Mutating a nanobody against a STAS domain protein

The target is a STAS domain-containing protein from Micrococcales.

Target sequence: MRHDQSPGTPPEGEGSVVLFLTSSRARLVLSGEIDVTLRGEIGEAMDEALEASLPIEIDTRGVTFMDSSGVSMLARLSARAPDRLQLIDPPEQVRFLLDLTRIGQLVDIVEADPGFPFDPDPDPGVPAGGVDRAAD

Starting nanobody, numbered sequentially along the chain: EVQLVESGGGVVQPGGSLRLSCAASGFPFFLDIMSWVRQAPGKGPEWVSSIDGLSGRSLYADSVKGRFTISRDNSKNTLYLQMNSLRPEDTALYYCAKENLWGGGYDYSSQGTLVTVSS

The two are predicted to dock like this:
């Protein structure tokens, strides 16, 4: 049983981390609350993105909250990715955390989505490319 | 500079309870993910529970869900583990650890406090 001994019951946001791959780019789409309860999903998506050895873009437009687990993902990706991470339009809370931790100095923030060739897919977690997809 | 000092271990009968404490210093406690890890005799380390300083949310190993509660008190820079309904298989050296923001794993760990659950 997860008990509520911590300051109240943890927020009940549904967060997700979804990886999309093409032959030339990797995009991680973050939605909702990106927190410690997503540790498994974060680890799997991060490992897969790094294994592809492609430039990594992180779409943070759908993030409503991020804690140290989410920041740690960004830090670990920035340290291991082949190129500087591109973060798409992070909300103010995420920008604050990037400044506080100084990880903002290691990433490129872009204000507008440069576009990604995938079909809309109601089932996040399945790469939906309009072009090539990684075999993994 | 970083110090983690745990306490509260001991011998208890099955079904009993213990509360572990871990006093932290030398880092911004509220920003970090803190964990409890245990190592049973003859086995490798097993993650027990984590709590995120920013969200206050916690995560538990399946083996302790419903019996253990992790918590923190920022005014005392102290991490806690309340262990209820203890079983013989919970016997282990318990230590607290600070997760490394930049890499998977722990950058600091306490020395550990022994919990023995036996008749």
């Amino acid at each position: 049983m997860r008990h509520d001994q911590s300051p109240g019951t943890p927020p009940e946001g549904e967060g997700s981390v979804v990886l999309f791959l093409t032959s030339s780019r990797a995009r991680l789409v973050l939605s909702g609350e990106i927190d410690v309860t997503l540790r498994g999903e974060i680890g799997e998506a991060m490992d897969e993105a790094l294994e592809a050895s492609l430039p990594i873009e992180i779409d943070t437009r759908g993030v409503t909250f991020m804690d140290s687990s989410g920041v740690s993902m960004l830090a670990r990706l920035s340290a291991r990715a082949p190129d500087r991470l591109q973060l798409i339009d992070p909300p103010e809370q995420v920008r604050f955390l990037l400044d506080l931790t100084r990880i903002g100095q290691l990433v490129d923030i872009v204000e507008a989505d440069p576009g990604f060739p995938f079909d809309p897919d109601p089932d996040p977690g399945v790469p939906a490319g309009g072009v090539d997809r990684a075999a993994d | 500079e970083v110090q983690l000092v745990e306490s509260g271990g001991g011998v208890v009968q099955p079904g009993g309870s213990l509360r572990l404490s871990c006093a932290a210093s030398g880092f911004p406690f509220f920003l970090d993910i803190m964990s409890w890890v245990r190592q049973a005799p003859g086995k490798g380390p097993e993650w027990v529970s984590s709590i995120d300083g920013l969200s206050g949310r916690s995560l538990y190993a399946d083996s302790v869900k419903g019996r253990f509660t992790i918590s923190r008190d920022n005014s005392k820079n102290t991490l806690y583990l309340q262990m209820n309904s203890l079983r013989p298989e919970d016997t282990a050296l318990y230590y607290c650890a600070k997760e490394n923001l930049w890499g998977g794993g722990y950058d600091y760990s306490s020395q550990g406090t022994l919990v023995t659950v036996s008749s």

All structures and binding effects described here are computed predictions, not measurements.

The first variant carries S50Y and L59V in the binder's CDR2, and its predicted affinity is lower than that of the starting sequence. Both original residues meet the target's R39, S50 through a hydrogen bond and L59 through packing. The variant cannot be placed reliably on the target. Tyrosine may crowd the arginine, or valine may fall short of it. The starting design remains the parent sequence, on which the next variant is built.

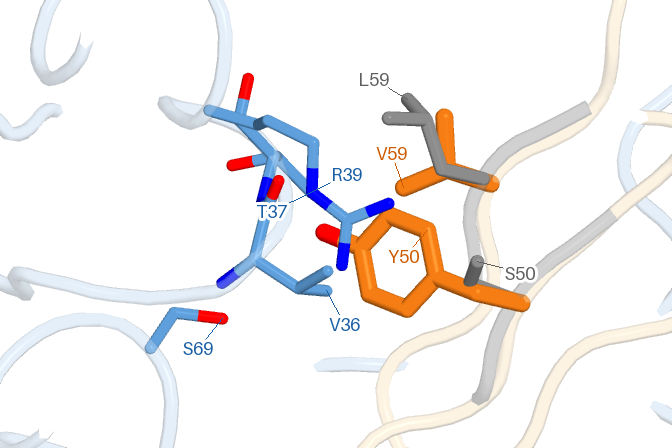
S50Y and L59V laid onto the parent's pose near target V36, T37 and R39, with old side chains gray, new ones orange and target residues blue. Throughout, dashed lines are the polar contacts of just the one model drawn; some don't hold up in repeat predictions, and the text doesn't count them.

The predicted effect of L101M, W102Y, G104D and G105D on binding is positive. In CDR3, M101 keeps the backbone hydrogen bond to target S72 but gives up leucine's contact with V71. Y102 rests on target A75, I103 and L106, as tryptophan does, and adds A79. D104 forms a salt bridge with target R76, while D105 finds no lasting partner. The mutations arrive together, so none can claim the gain, and all four enter the parent sequence.

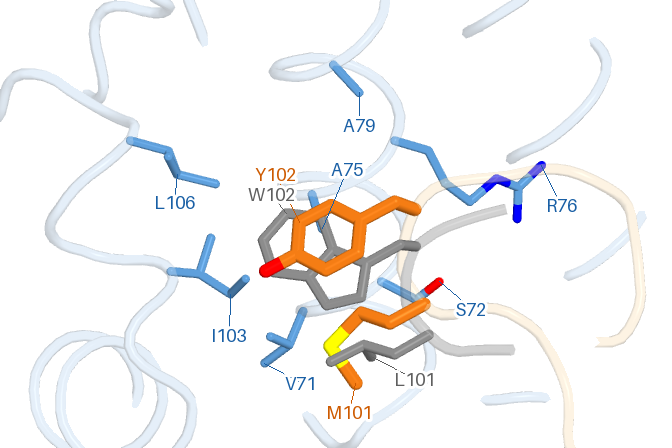
W102Y and L101M beside target V71, S72, A75, A79, I103 and L106.

For Y102W alone, the computed change in binding is a large decrease. Tryptophan still covers target A75, I103 and L106 but misses A79. Over in CDR2, D52 loses a hydrogen bond to target S69, and L59 leaves target R39. In this sequence, the larger ring may alter how the whole binder sits. The parent keeps Y102.

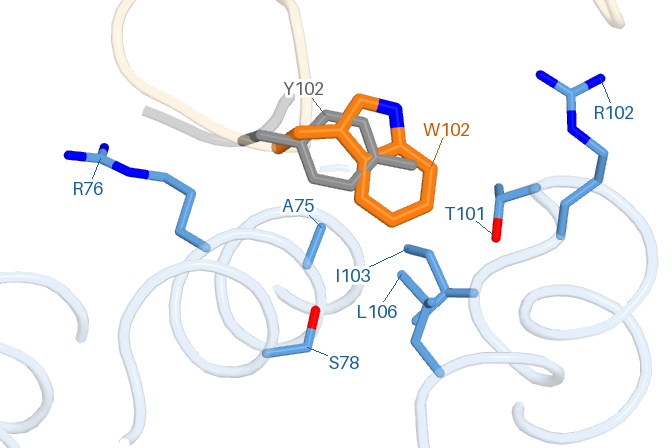
Y102W among target A75, R76, I103 and L106.

With D104G, modelled engagement of the target strengthens greatly. The salt bridge to target R76 disappears, and glycine only grazes that residue. Elsewhere, binder F30 gains contact with target L100, and binder D52 settles against target D35 and hydrogen bonds to the backbone of V36, although CDR2 gives up some packing on target S68 and F65. Glycine's flexibility may allow a better overall fit, worth more than the charge pair. G104 is carried forward.

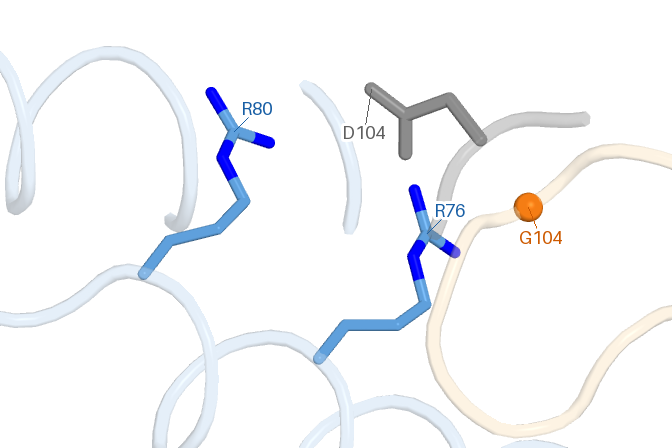
D104G near target R76 and R80.

Together, I33L, S58R, L59V and N100D are predicted to impair binding severely. In CDR1, residue 33 moves from target S68 and S69 to V36 and R39. The shorter V59 holds on to target V36 but loses R39, which also loses its hydrogen bond from binder S50. R58 and D100 make little contact, and binder D52 lets go of target D35 and the V36 backbone. The rearrangement around R39 is a plausible cause, though no mutation is isolated. The parent sequence stands.

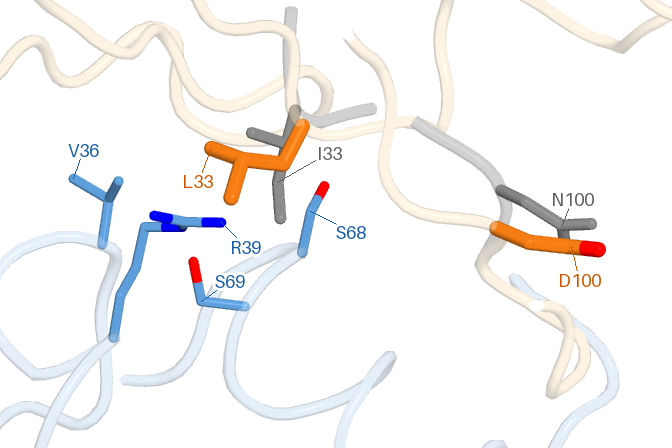
I33L and N100D with target V36, R39, S68 and S69.

Y102W and G103T modify the binder next, and its predicted affinity rises. In the current parent, Y102 lies against target A75 and L106, and tryptophan extends that hydrophobic contact to target I103. T103, like the glycine before it, only brushes target R76, while binder G53 gains a backbone hydrogen bond to target S68. Y102W fares badly in the earlier sequence, so its value seems to depend on its neighbors, perhaps T103, G104 or both. Both mutations join the parent sequence.

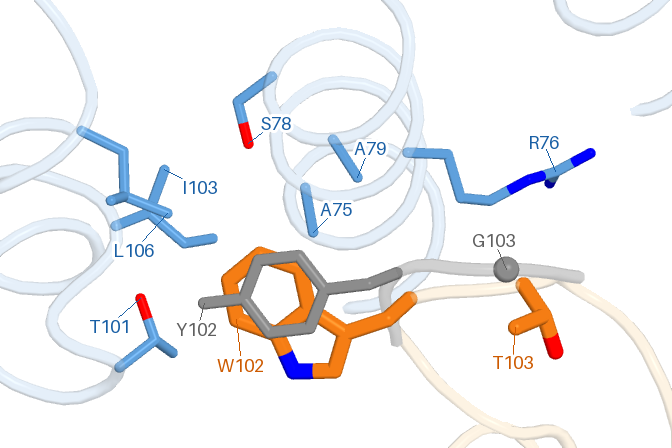
Y102W and G103T beside target A75, R76, I103 and L106.

The variant with G53S and W102F has a far lower predicted affinity than the parent sequence, and is set aside. In the parent, the backbone of G53 hydrogen bonds to target D67 and S68, and W102 spans target A75, I103 and L106. No dependable structure of the new complex emerges. Serine might crowd the close approach of CDR2, and phenylalanine might cover too little of the hydrophobic patch.

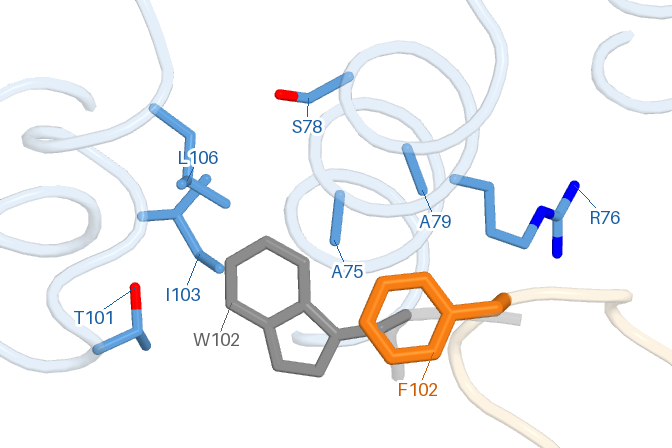
W102F with target A75, I103 and L106.

The computed effect of D52L on binding is strongly negative. D52 sits at the center of the CDR2 contacts, hydrogen bonding to the backbone of target V36, S68 and S69 and to the S69 side chain. It also lies near the like charge of target D67. Leucine removes that repulsion, but its side chain cannot hydrogen bond, and the variant's position on the target becomes uncertain. The polar network probably outweighs the repulsion, and D52 stays.

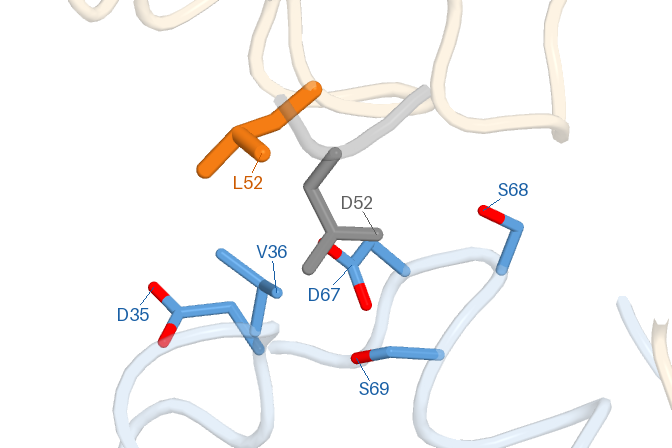
D52L among target D35, V36, D67, S68 and S69.

For W102D with T103Q, the prediction is a large drop in binding. Aspartate loses tryptophan's packing against target A75, I103 and L106, and merely skims A75, R76 and A79. Q103 has the same faint contact with target R76 as threonine. Putting a small, charged group at a hydrophobic patch is the likelier source of the loss. Neither mutation is kept.

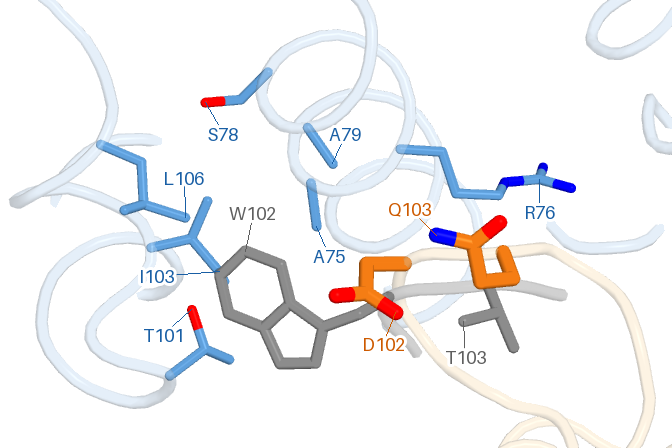
W102D and T103Q near target A75, R76, A79, I103 and L106.

With F30L and D52N, predicted engagement of the target weakens sharply. The parent's F30, in CDR1, leans on target L100, while D52 ties into target V36, S68 and S69. The variant yields no trustworthy pose to compare. Asparagine is close to aspartate in size, but it trades an accepting oxygen for a donor group, which may suit the target's backbone amides poorly. Losing the F30 ring could also matter. The parent is unchanged.

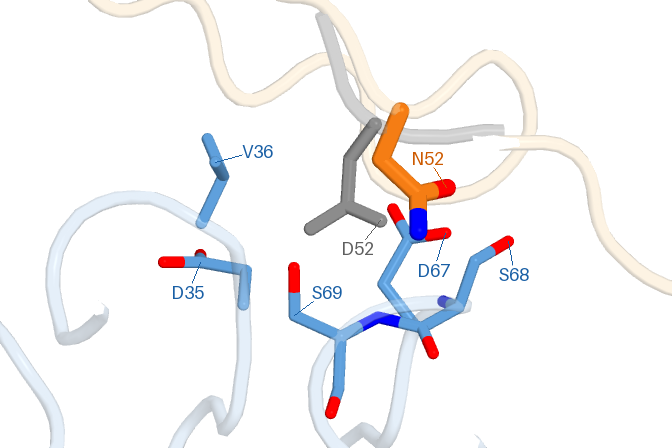
D52N laid onto the parent's pose, with target D35, V36, D67, S68 and S69.

S55R is predicted to weaken binding substantially. S55 hydrogen bonds to target D67 through both side chain and backbone. Arginine gives this up for salt bridges with target E33 and D35, while staying against F65. The binder shifts, and its D52 comes away from target D35 and V36. The new charge pairs apparently cannot make up for unseating CDR2, so the parent retains serine.

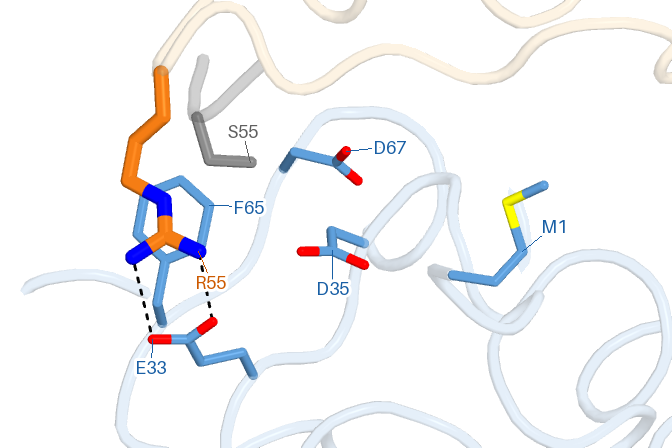
S55R beside target E33, D35, F65 and D67.

When the binder takes L31Q, G53N, E99R and G104Q, its computed affinity falls steeply. The bound arrangement is too uncertain to read, but the parent suggests several possible causes. E99R turns a salt bridge with target R39 into a pairing of like charges, L31Q puts a polar group by target L100, and G53N adds bulk next to target D67 and S68. G104Q also removes a flexible glycine near target R76. The variant is dropped.

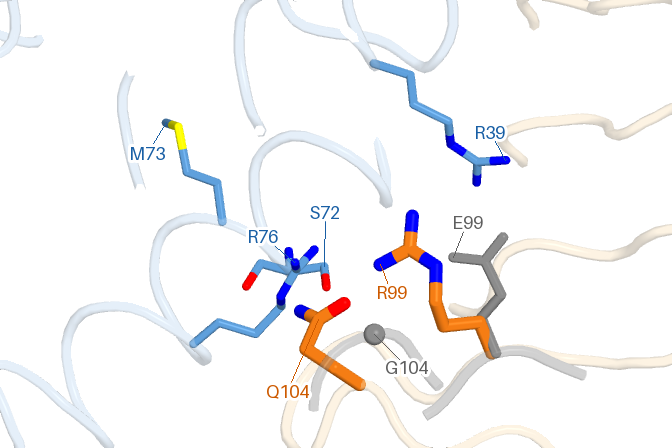
E99R and G104Q laid onto the parent's pose, with target R39, S72, M73 and R76.

Compared with the parent sequence, the variant carrying D32S, S58A, D105G and Y106P has a much lower predicted affinity. None of these positions does more than graze the target before or after, so their own contacts do not explain the result. Binder D52, however, loses its packing against target D35 and hydrogen bonds to V36 and S69. An indirect change in loop shape is possible, for example from the rigid proline. The parent stays in place.

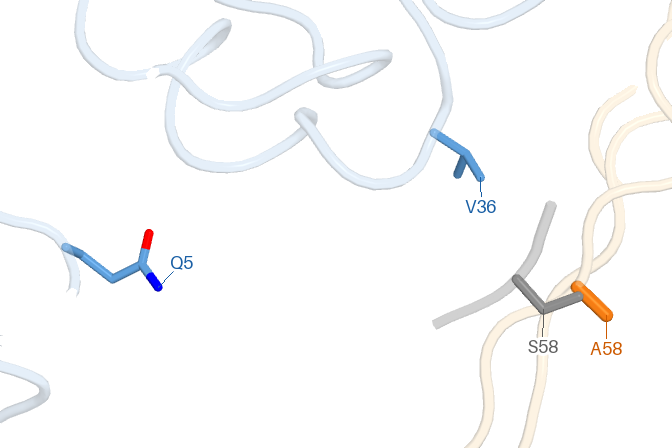
S58A near target Q5 and V36.

The modelled effect of G53I on binding is heavily negative. Glycine's backbone hydrogen bonds to target D67 and S68 vanish, and isoleucine makes no stable contact in return. Binder L31 also loses its hydrogen bond to target S68 and its packing against L100. This single mutation suggests that a bulky side chain keeps the CDR2 backbone from lying close to the target. G53 is retained.

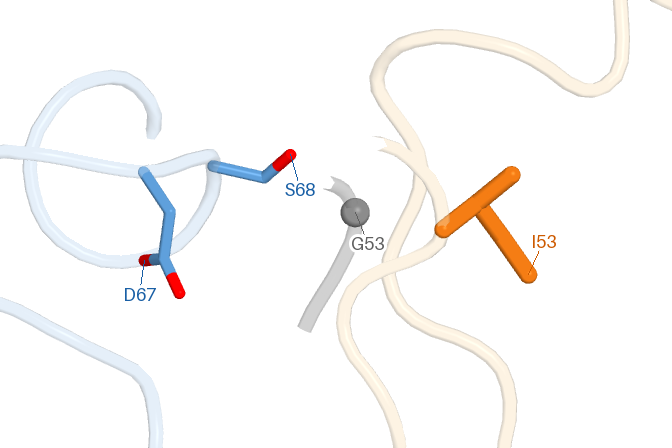
G53I beside target D67 and S68.

For D52R with G53L, computed binding shows a large decrease, and the pair is not carried forward. The mutations replace both the aspartate that bonds to target V36, S68 and S69 and the glycine that approaches target D67 and S68. The variant has no well-defined placement, but two large side chains in this snug polar site would plausibly force the surfaces apart, even with arginine's charge complementing target D35 and D67.

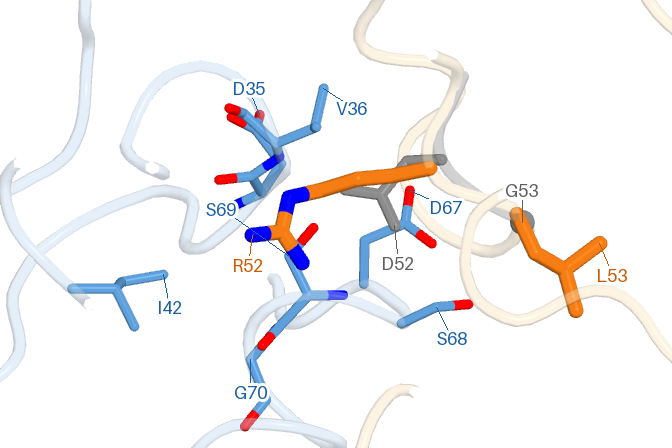
D52R and G53L laid onto the parent's pose, with target D35, V36, D67, S68 and S69.

With T103I, predicted engagement of the target stays about the same. Threonine makes only glancing contact with target R76, and isoleucine does likewise with R76 and R80. Both side chains branch close to the backbone, and the threonine hydroxyl seems to matter little at this edge of the interface. With no clear gain, the parent keeps T103.

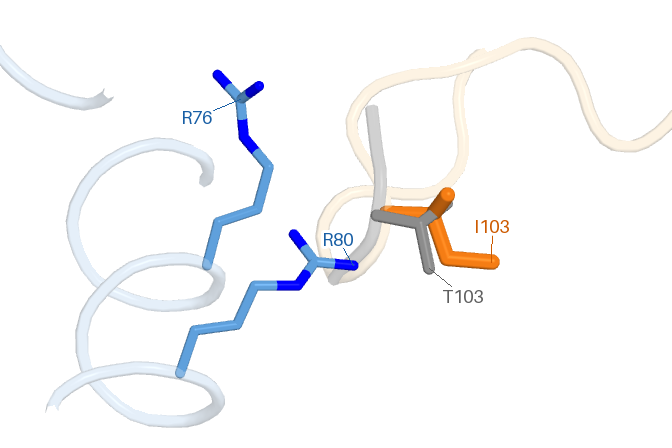
T103I near target R76 and R80.

F30K, L31W, L54S and S58R together are predicted to impair binding greatly. K30 loses phenylalanine's contact with target L100, although W31 preserves leucine's contacts with target S68 and L100. S54 hydrogen bonds to target S68 but abandons F65 and D67, and R58 remains peripheral. Binder D52 again separates from target D35 and V36. Lost hydrophobic packing and a disturbed CDR2 may both contribute, and the mutations are left out.

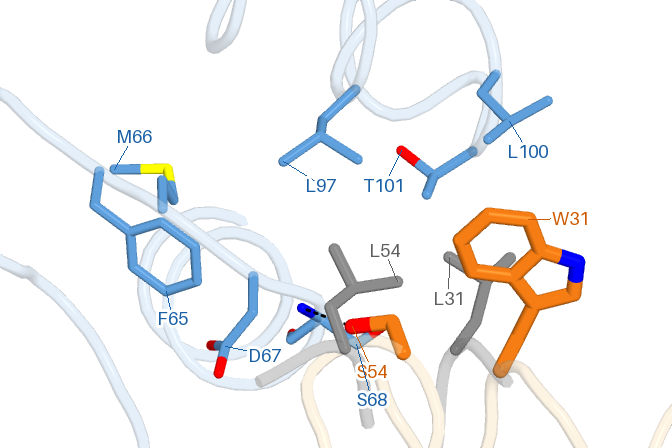
L54S and L31W with target F65, D67, S68 and L100.

The best design overall is the parent sequence produced by Y102W and G103T. It differs from the start by L101M, G103T and G105D, and its predicted binding is far stronger.

Final sequence: EVQLVESGGGVVQPGGSLRLSCAASGFPFFLDIMSWVRQAPGKGPEWVSSIDGLSGRSLYADSVKGRFTISRDNSKNTLYLQMNSLRPEDTALYYCAKENMWTGDYDYSSQGTLVTVSS

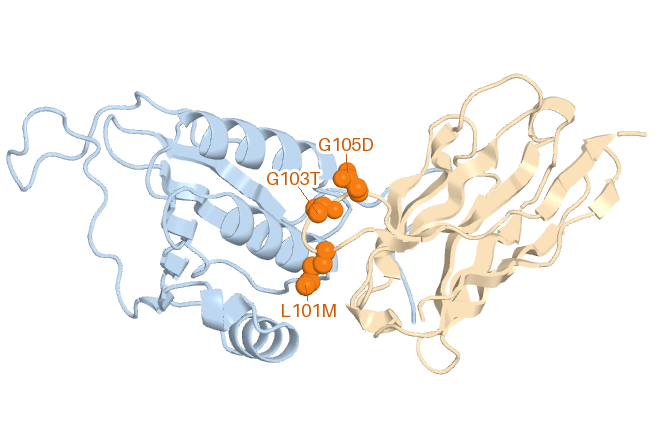
The whole final complex, with the target pale blue, the binder pale orange and the side chains that differ from the start as orange spheres.

Against this target, the predictions favor a CDR2 that fits closely against target D35, V36 and the stretch from F65 to S69. In the binder, that means aspartate at 52 to accept hydrogen bonds, glycine at 53 to let the backbone approach, leucine at 54 to pack on target F65, and a small hydroxyl side chain at 55 for target D67. Binder R57 supplies the positive charge for target E33 and D35. Target R39 is met by binder S50, L59 and an acidic E99.

Around this polar center, the favored design uses hydrophobic side chains: F30 and L31 on target L100, I33 on target S68 and S69, and M101 on target S72 and T101. Position 102 calls for a large aromatic ring over target A75, I103 and L106, with tryptophan doing best alongside binder T103 and G104. Position 103 also accepts isoleucine.

The predictions argue against replacing D52, adding bulk at 53, or putting a small charged residue at 102. They also disfavor arginine at 55 and aspartate at 104, where added salt bridges come with a poorer fit of binder D52 against target D35 and V36.